A nanobody against a gammaproteobacterial calcium-binding protein

A loop tyrosine is the only aromatic residue in the mostly helical site considered here, on a calcium-binding protein from Gammaproteobacteria.

Target sequence, possibly a single domain: NDTLRGGVYGDTYRFNLGDGHDVITDITNSNSTSYRDILQFGGTADFDEEDLWFSREGDDLQITIAGTNDQITVNDWYTSSNNQIEEISIGSSVLFNTKVEQLVSAMASYDVPNGEGNVIPQDVKEELQPVIANTWQAA

Starting nanobody: QVQLQESGGGLVQAGGSLRLSCAVSGITFSTLNLYWYRQAPGKQRELVAIILINDFIVYADSAKGRFTISRDNTKNTVYLQMDNLKPEDTAVYYCNARIGKDKYWGQGTQVTVSS

Co-folded model of the target and the binder:
Amino acid sequence: NDTLRGGVYGDTYRFNLGDGHDVITDITNSNSTSYRDILQFGGTADFDEEDLWFSREGDDLQITIAGTNDQITVNDWYTSSNNQIEEISIGSSVLFNTKVEQLVSAMASYDVPNGEGNVIPQDVKEELQPVIANTWQAA
Amino acid sequence: QVQLQESGGGLVQAGGSLRLSCAVSGITFSTLNLYWYRQAPGKQRELVAIILINDFIVYADSAKGRFTISRDNTKNTVYLQMDNLKPEDTAVYYCNARIGKDKYWGQGTQVTVSS
């Protein structure tokens, strides 16, 4: 469980299975298209964008690795676009901040699948797949 | 009291078109995620199309290229335009509205496509 602050690592934040509950705060306020904040999930053959769950908690964005205790919170995501991470990646898939709300909105209809053994039910996966396929894109 | 009322179903020959409507009352329409589902006899209910907040649209594979979802916030109505209908599109079509964990369903409208 770590707090990750902008500045020294303001361009790329890495999050992997087993990292627990991490918080990203103080995201840089000087962004251009060539100077972006990136959140990189360490993917494996068994872990891809379908396993990432997006939810809103107050003013924060919370990203949960489904069926685990691993979560990352991006503080103040909803208070300003300057607090958003522009690019979220796993493997060869990329999600831009402008598409995150589509996932949050669609996933809000279901319980967050946090905690060991709380996997995403198959029917929920099938229902969300079209939204996931149309928000994530190839890097 | 939230109510969803589908209309526009009926009998149509293969290759024809229908436009389904779902009028929503009792809730702020512009905040809703809106879904069309269908259920054919002997089959599970399946997703047809989604229109999310900010008009982000997604189609199931069976609907792509033939069906168009849209909404009119001034009439509190979501539509499903169905073109080039096939007998396998025969089903009861359901409107579904969602905000957070609150989910609201209509009663359904029958679409029957004859060959």
């Amino acid at each position: 469980n770590d707090t990750l602050r902008g500045g020294v690592y303001g361009d790329t934040y890495r999050f992997n299975l087993g990292d627990g509950h991490d918080v990203i705060t103080d995201i840089t306020n000087s962004n251009s298209t060539s100077y972006r904040d990136i959140l990189q999930f360490g993917g494996t053959a068994d872990f891809d964008e379908e396993d990432l769950w997006f939810s809103r908690e107050g003013d924060d964005l919370q990203i949960t690795i489904a069926g685990t205790n691993d979560q990352i919170t991006v503080n103040d995501w909803y208070t300003s676009s300057n607090n958003q991470i522009e690019e979220i990646s796993i493997g060869s898939s990329v999600l831009f901040n402008t598409k995150v709300e589509q996932l949050v909105s669609a996933m809000a209809s279901y319980d967050v699948p946090n905690g060991e053994g709380n996997v995403i039910p198959q029917d929920v996966k099938e229902e969300l797949q079209p939204v996931i396929a149309n928000t994530w894109q190839a890097a | 009291q939230v109510q969803l009322q589908e209309s526009g179903g009926g009998l149509v020959q293969a290759g024809g078109s229908l436009r389904l409507s779902c009028a929503v009352s009792g809730i702020t329409f512009s905040t809703l995620n809106l879904y069309w589902y269908r259920q054919a006899p002997g089959k599970q209910r399946e997703l047809v199309a989604i229109i999310l907040i900010n008009d982000f649209i997604v189609y199931a594979d069976s609907a792509k290229g033939r069906f168009t979802i849209s909404r009119d916030n001034t009439k509190n109505t979501v539509y499903l335009q169905m073109d080039n209908l096939k007998p396998e599109d025969t089903a009861v079509y359901y409107c579904n509205a969602r905000i957070g964990k609150d989910k609201y369903w209509g009663q359904g409208t029958q679409v029957t496509v004859s060959s």

All structures and outcomes here were computed, not measured. Numbering runs sequentially along each chain and follows no antibody scheme. Each step modified the current lead, initially the starting nanobody, and substitutions were kept only where stated.

Step 1, F56Y, added a hydroxyl to a CDR2 ring that lay against the target's Gln102, Asn134 and Thr135. Predicted affinity was far lower. The variant could not be placed reliably, perhaps because the hydroxyl lacked room or a hydrogen-bond partner.

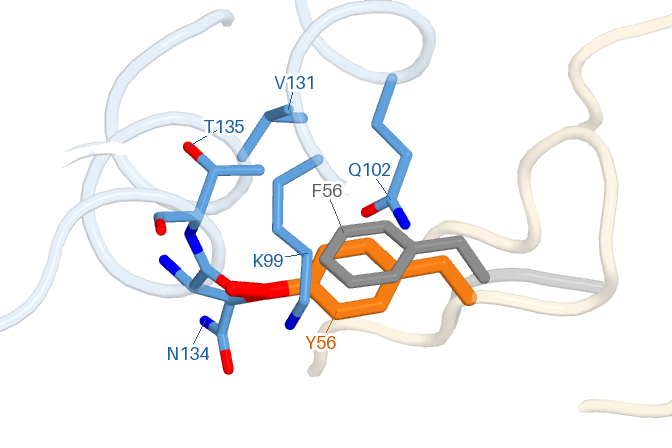
F56Y, with the old side chain gray, the new one orange and target residues including Gln102, Asn134 and Thr135 blue. Each close-up shows one of several predicted models, with close polar atoms joined by dashes; the text follows the consensus of the predictions, so the two can differ.

In step 2, V58L lengthened a CDR2 side chain resting on the target's Pro130 and Val131. The modelled interface deteriorated sharply, leaving no dependable pose. Both residues are hydrophobic, so the likely problem was shape: compact, beta-branched valine may fit this helix where leucine cannot.

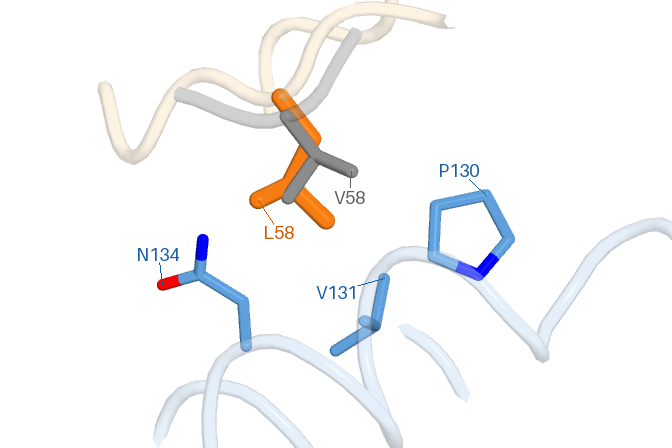
V58L beside target Pro130, Val131 and Asn134.

Step 3 introduced L52S in CDR2, where leucine had touched the target's Gln102. This was predicted to destabilize the complex greatly. Serine's contacts were uncertain, but a small polar group probably could not replace leucine's nonpolar packing.

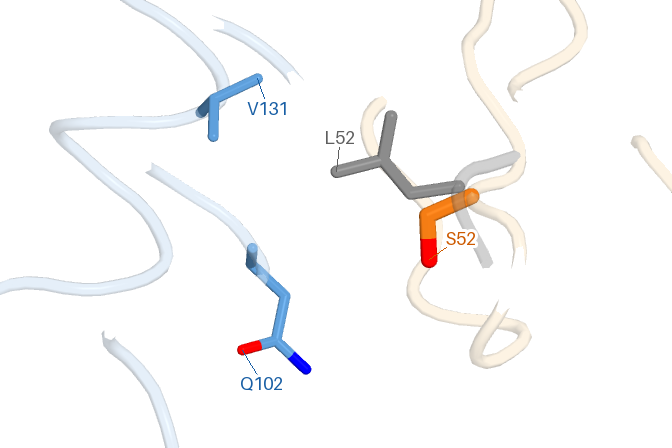
L52S overlaid on the earlier pose, with target Gln102 and Val131.

Step 4, K103V, replaced a CDR3 lysine that leaned on the target's Ser109 and hydrogen-bonded to its backbone. The modelled interaction got weaker. No clear arrangement emerged, though valine's short side chain cannot donate a hydrogen bond, which may account for the loss.

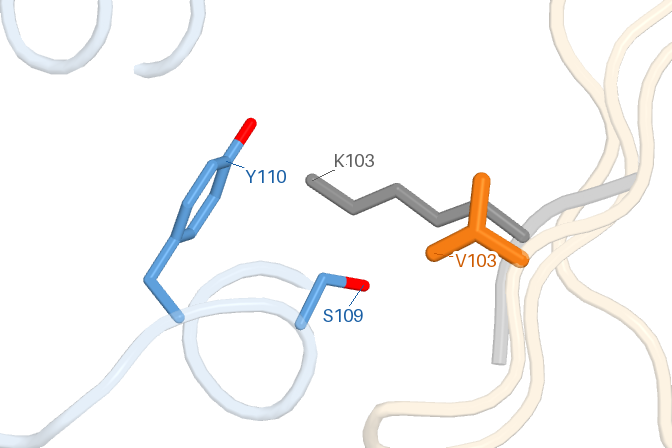
K103V near target Ser109 and Tyr110.

For step 5, R98Y exchanged the CDR3 arginine that hydrogen-bonded to the target's Tyr110 and formed a salt bridge with its Glu127. The substitution was predicted to be strongly deleterious. The binding geometry became uncertain, plausibly because a rigid, neutral ring reproduces neither arginine's charge nor its flexible reach.

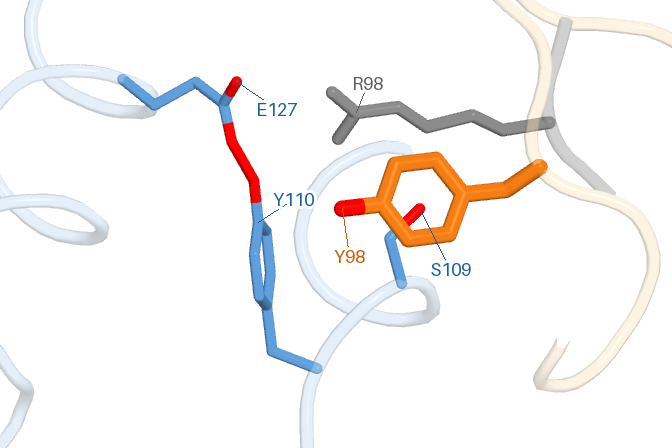
R98Y overlaid on the earlier pose, with target Ser109, Tyr110 and Glu127.

Step 6 was G100Y, at a CDR3 glycine whose backbone hydrogen-bonded to the target's Ser109. Predicted affinity fell steeply, and the nanobody had no well-defined position. A bulky side chain may have crowded this close approach or altered the loop's conformation.

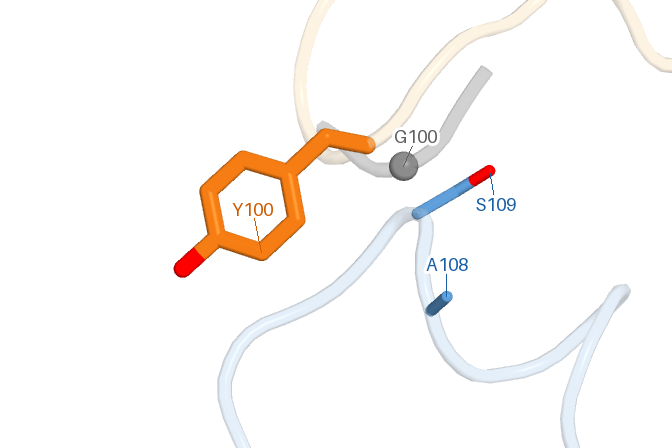
G100Y beside target Ala108 and Ser109.

Step 7, L52R, put a long, charged side chain in place of the leucine next to the target's Gln102. The modelled interaction became much weaker. New contacts could not be assigned, but partly burying a charge where leucine had packed would probably be costly.

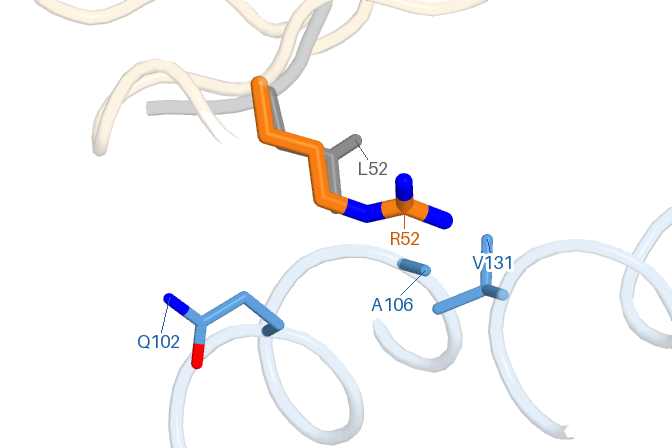
L52R overlaid on the earlier pose, with target Gln102, Ala106 and Val131.

Step 8 combined two substitutions, Y35F/I57A. Tyr35 in CDR1 had grazed the target's Ala106, while Ile57 in CDR2 had no persistent target contact. The modelled interface improved, and this variant became the current lead. The nanobody shifted, with Phe35 brushing the target's Tyr110 and Glu127 and Ala57 making no lasting contact. Binder Asn33 gained hydrogen bonds to target Ser109 and the Ala106 backbone, and binder Ile50 met target Pro130. Hydrogen bonds from binder Asn33 to target Ser105 and from binder Tyr37 to target Glu127 were lost, as was the packing of binder Phe56 on target Thr135. Removing the hydroxyl may have allowed this reseating, but neither substitution was tested alone.

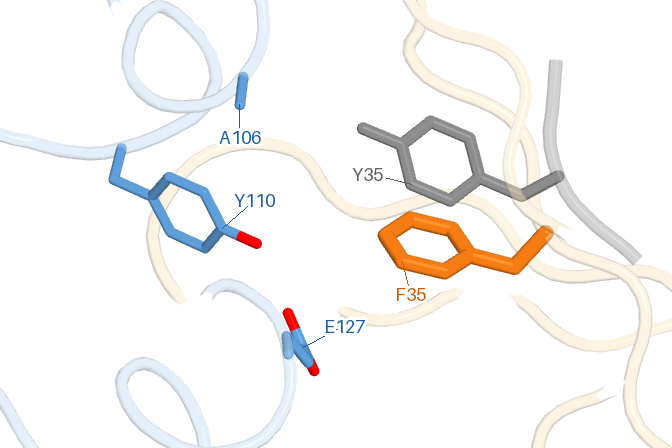
Y35F among target Ala106, Tyr110 and Glu127.

Step 9, L52W, enlarged a leucine that now nestled among the target's Gln102, Ser105, Ala106 and Val131. Severe destabilization of the complex was predicted. No trustworthy pose remained, suggesting that hydrophobicity was not enough and the indole was too large for this space.

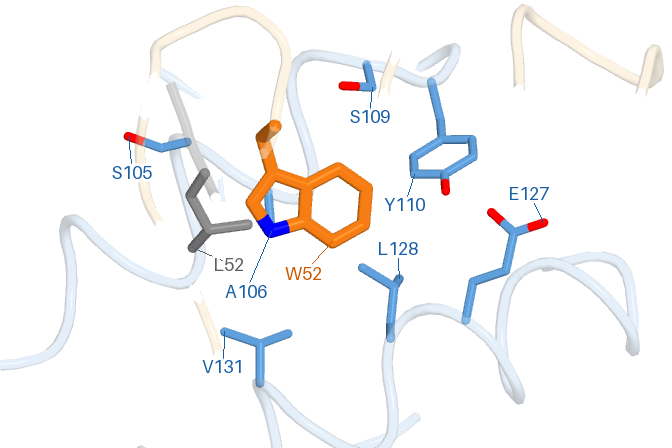
L52W with target residues including Ser105, Ala106 and Val131.

In step 10, T31I/R98K changed a CDR1 threonine that skimmed the target's Ser109, along with the arginine then lying against target Tyr110 and Glu127 and forming salt bridges with Asp123 and Glu127. Predicted affinity was much lower, and the placement was unresolved. Lysine may be unable to bridge two carboxylates as arginine did, although T31I could also have contributed.

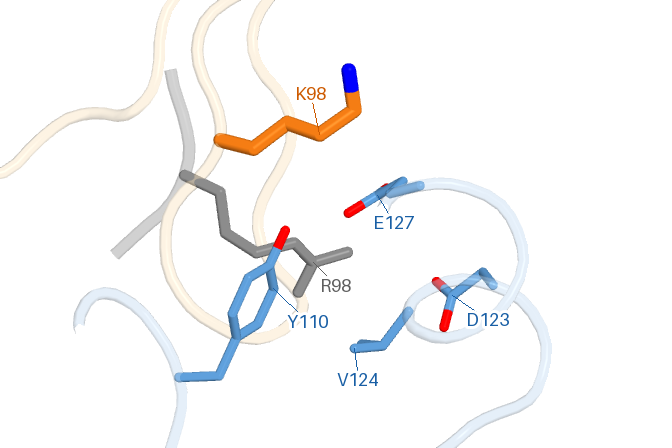
R98K with target Tyr110, Asp123, Val124 and Glu127.

Step 11 made I53D in CDR2, where isoleucine had only lightly touched the target's Ser105 and Ala108. The substitution was predicted to be beneficial and was carried forward. Asp53 just reached target Ser105, and the pose moved again. Binder Asn33 and Tyr37 regained their hydrogen bonds to target Ser105 and Glu127, respectively, and binder Phe35 settled against target Ser109. Asn33 released the target's Ala106 backbone, while binder Leu47 and Ile50 left target Pro130. Aspartate may suit a position facing mostly water, with the benefit arising through the rearrangement.

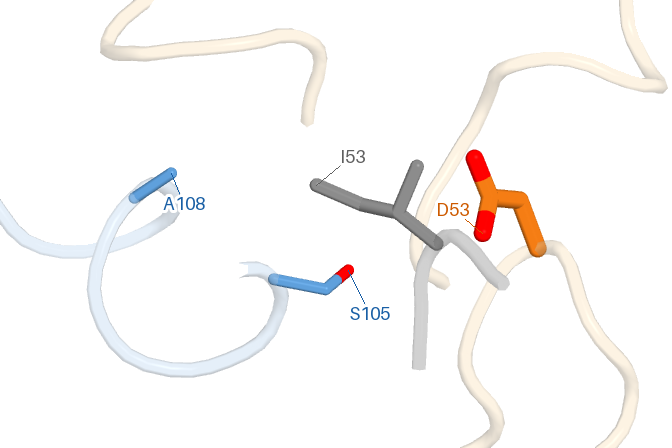
I53D near target Ser105 and Ala108.

Step 12, I99L, moved the branch point of a CDR3 side chain that had no sustained contact with the target. The modelled interaction got stronger, so Leu99 joined the current lead. It made no regular target contact either, and the contacts do not explain the gain.

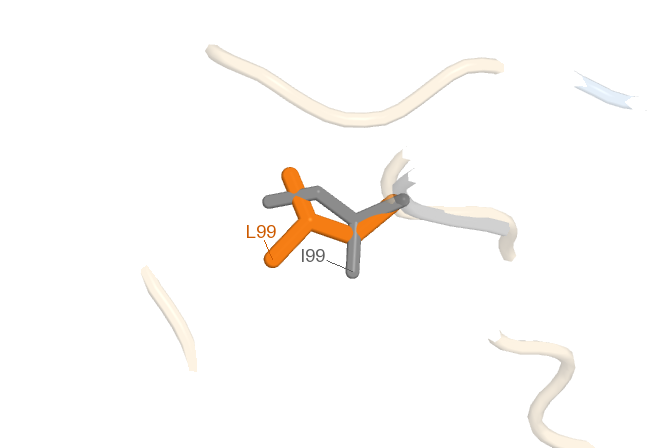
I99L, with no target residue close enough to draw.

Step 13 applied R98Y in this new setting, where the arginine rested on the target's Ser109 and hydrogen-bonded to its backbone. The modelled interface deteriorated badly. Once more the tyrosine variant lacked a reliable pose, suggesting that the ring could not fill this role of arginine either.

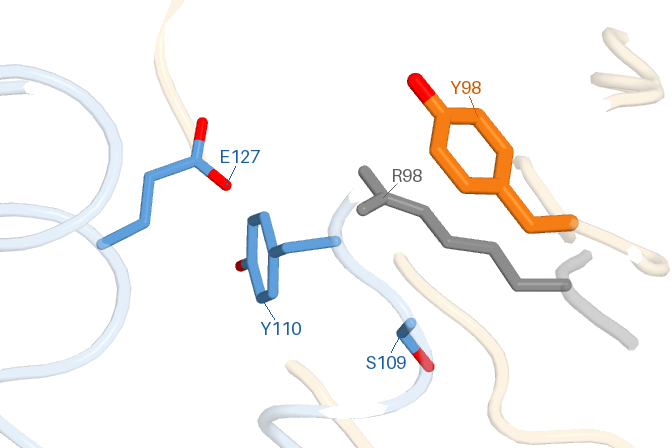
R98Y superimposed on the earlier pose, near target Ser109, Tyr110 and Glu127.

Step 14, D53Y/V58R, replaced the aspartate bordering the target's Ser105 and the valine seated on its Pro130, Val131 and Asn134. The pair was predicted to be highly deleterious, and its contacts could not be established. A long, charged arginine seems ill suited to a patch where even leucine fared poorly, but the two effects were not separated.

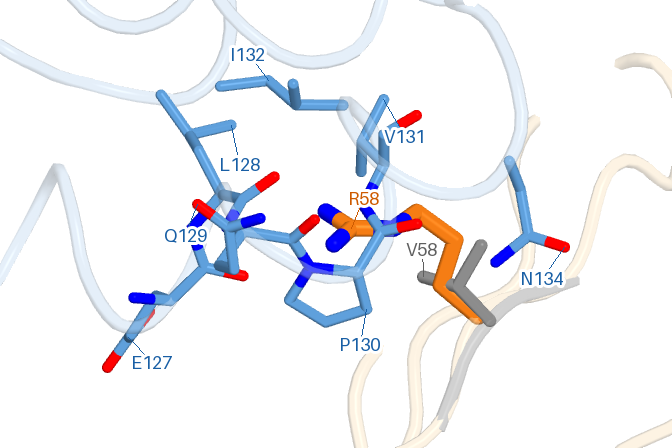
V58R overlaid on the earlier pose, with target residues including Pro130, Val131 and Asn134.

In step 15, R98S shortened the side chain that held the target's Ser109 backbone. Predicted affinity dropped substantially. In a shifted pose, Ser98 touched target Tyr110 and hydrogen-bonded to Glu127. Elsewhere, binder Asn33 and Tyr37 lost hydrogen bonds to target Ser105 and Glu127, and binder Phe35 came away from target Ser109. The new local contacts apparently could not repay those wider losses.

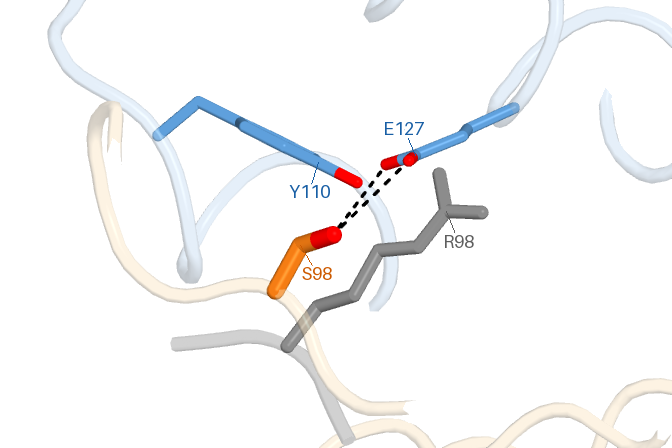
R98S, with the old binder laid onto the new pose, near target Tyr110 and Glu127.

Step 16 was N33T/L52E. Asn33 in CDR1 had hydrogen-bonded to the target's Ser109 and to both the backbone and side chain of Ser105, while binder Leu52 lay against target Gln102 and Ala106. The modelled interaction got far weaker, with no settled orientation. Threonine may have been too short for that network, and glutamate too polar for leucine's place; either could have been responsible.

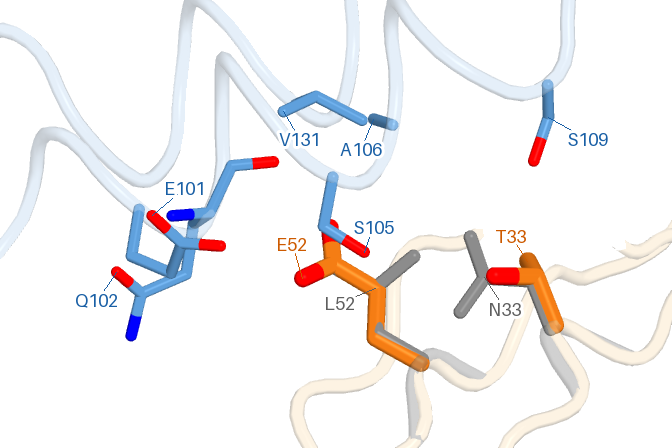
N33T/L52E overlaid on the earlier pose, with target residues including Gln102, Ser105, Ala106 and Ser109.

Step 17 tested R98K alone, at the arginine packed against and hydrogen-bonded to the target's Ser109. This was predicted to destabilize the complex markedly. Lysine still touched Ser109 but lost the bond to its backbone, implying that the guanidinium group's reach and geometry mattered beyond its charge.

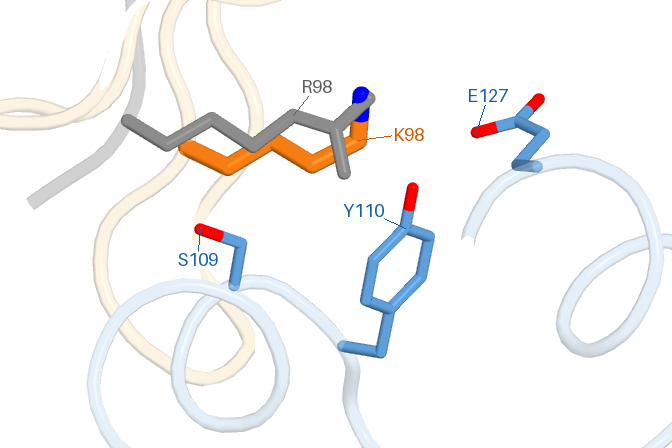
R98K beside target Ser109, Tyr110 and Glu127.

Step 18, N33R/F56R, replaced the asparagine bonded to the target's Ser105 and Ser109 and the ring covering its Gln102, Asn134 and Thr135. Predicted affinity was far lower, and no convincing arrangement was found. Two long, charged side chains may have disrupted both the hydrogen bonds and the ring packing, though their shares are unknown.

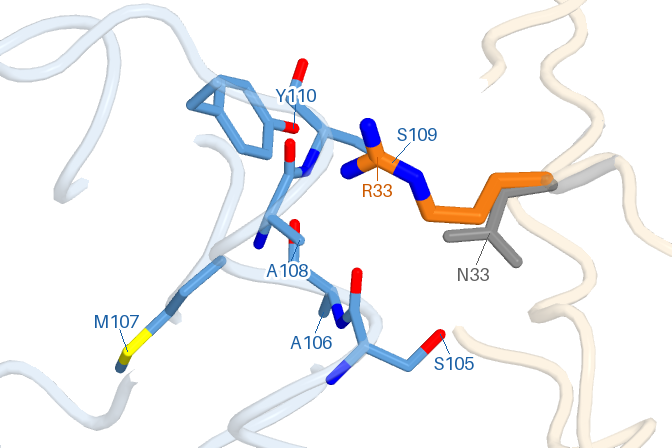
N33R overlaid on the earlier pose, with target residues including Ser105, Ala106 and Ser109.

The best design overall came from step 12 and carried Y35F/I53D/I57A/I99L. Its interface was confidently modelled and predicted to be far better than that of the starting nanobody.

Final sequence: QVQLQESGGGLVQAGGSLRLSCAVSGITFSTLNLFWYRQAPGKQRELVAIILDNDFAVYADSAKGRFTISRDNTKNTVYLQMDNLKPEDTAVYYCNARLGKDKYWGQGTQVTVSS

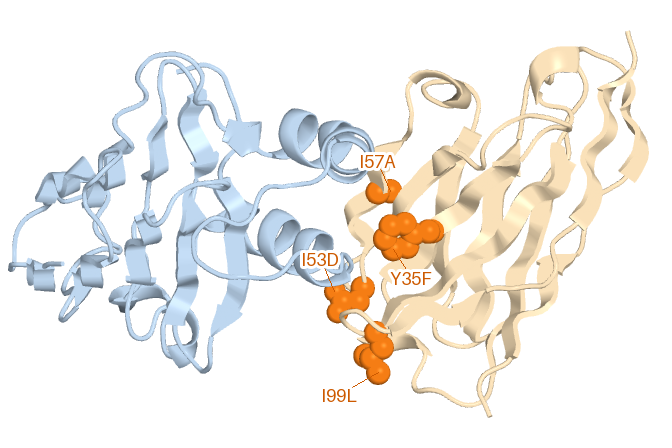
The whole final complex, with the target pale blue, the binder pale orange and side chains that differ from the start as orange spheres.

For this target, the predictions favored a binder that hydrogen-bonds to two helical serines and packs closely beside them. Binder position 33 was well served by asparagine, spanning target Ser105 and Ser109, although it was only varied alongside other positions. Position 98 favored arginine, reaching the target's Ser109 backbone, over lysine, serine or tyrosine. CDR2 favored closely fitted nonpolar side chains: Leu52 against target Gln102 and Ala106, Phe56 against Gln102, Asn134 and Thr135, and Val58 against Pro130, Val131 and Asn134. The binder's framework residues Tyr37 and Leu47 met target Glu127, and its Lys101 met target Asp111, but these three were never varied.

The predictions argued against added bulk or polarity at binder positions 52, 56 and 58, a large ring in place of Gly100, and valine in place of Lys103. The predicted gains all came from positions that had touched the target lightly or not at all, with Phe35 and Ala57 together, Asp53 and Leu99 preferred there.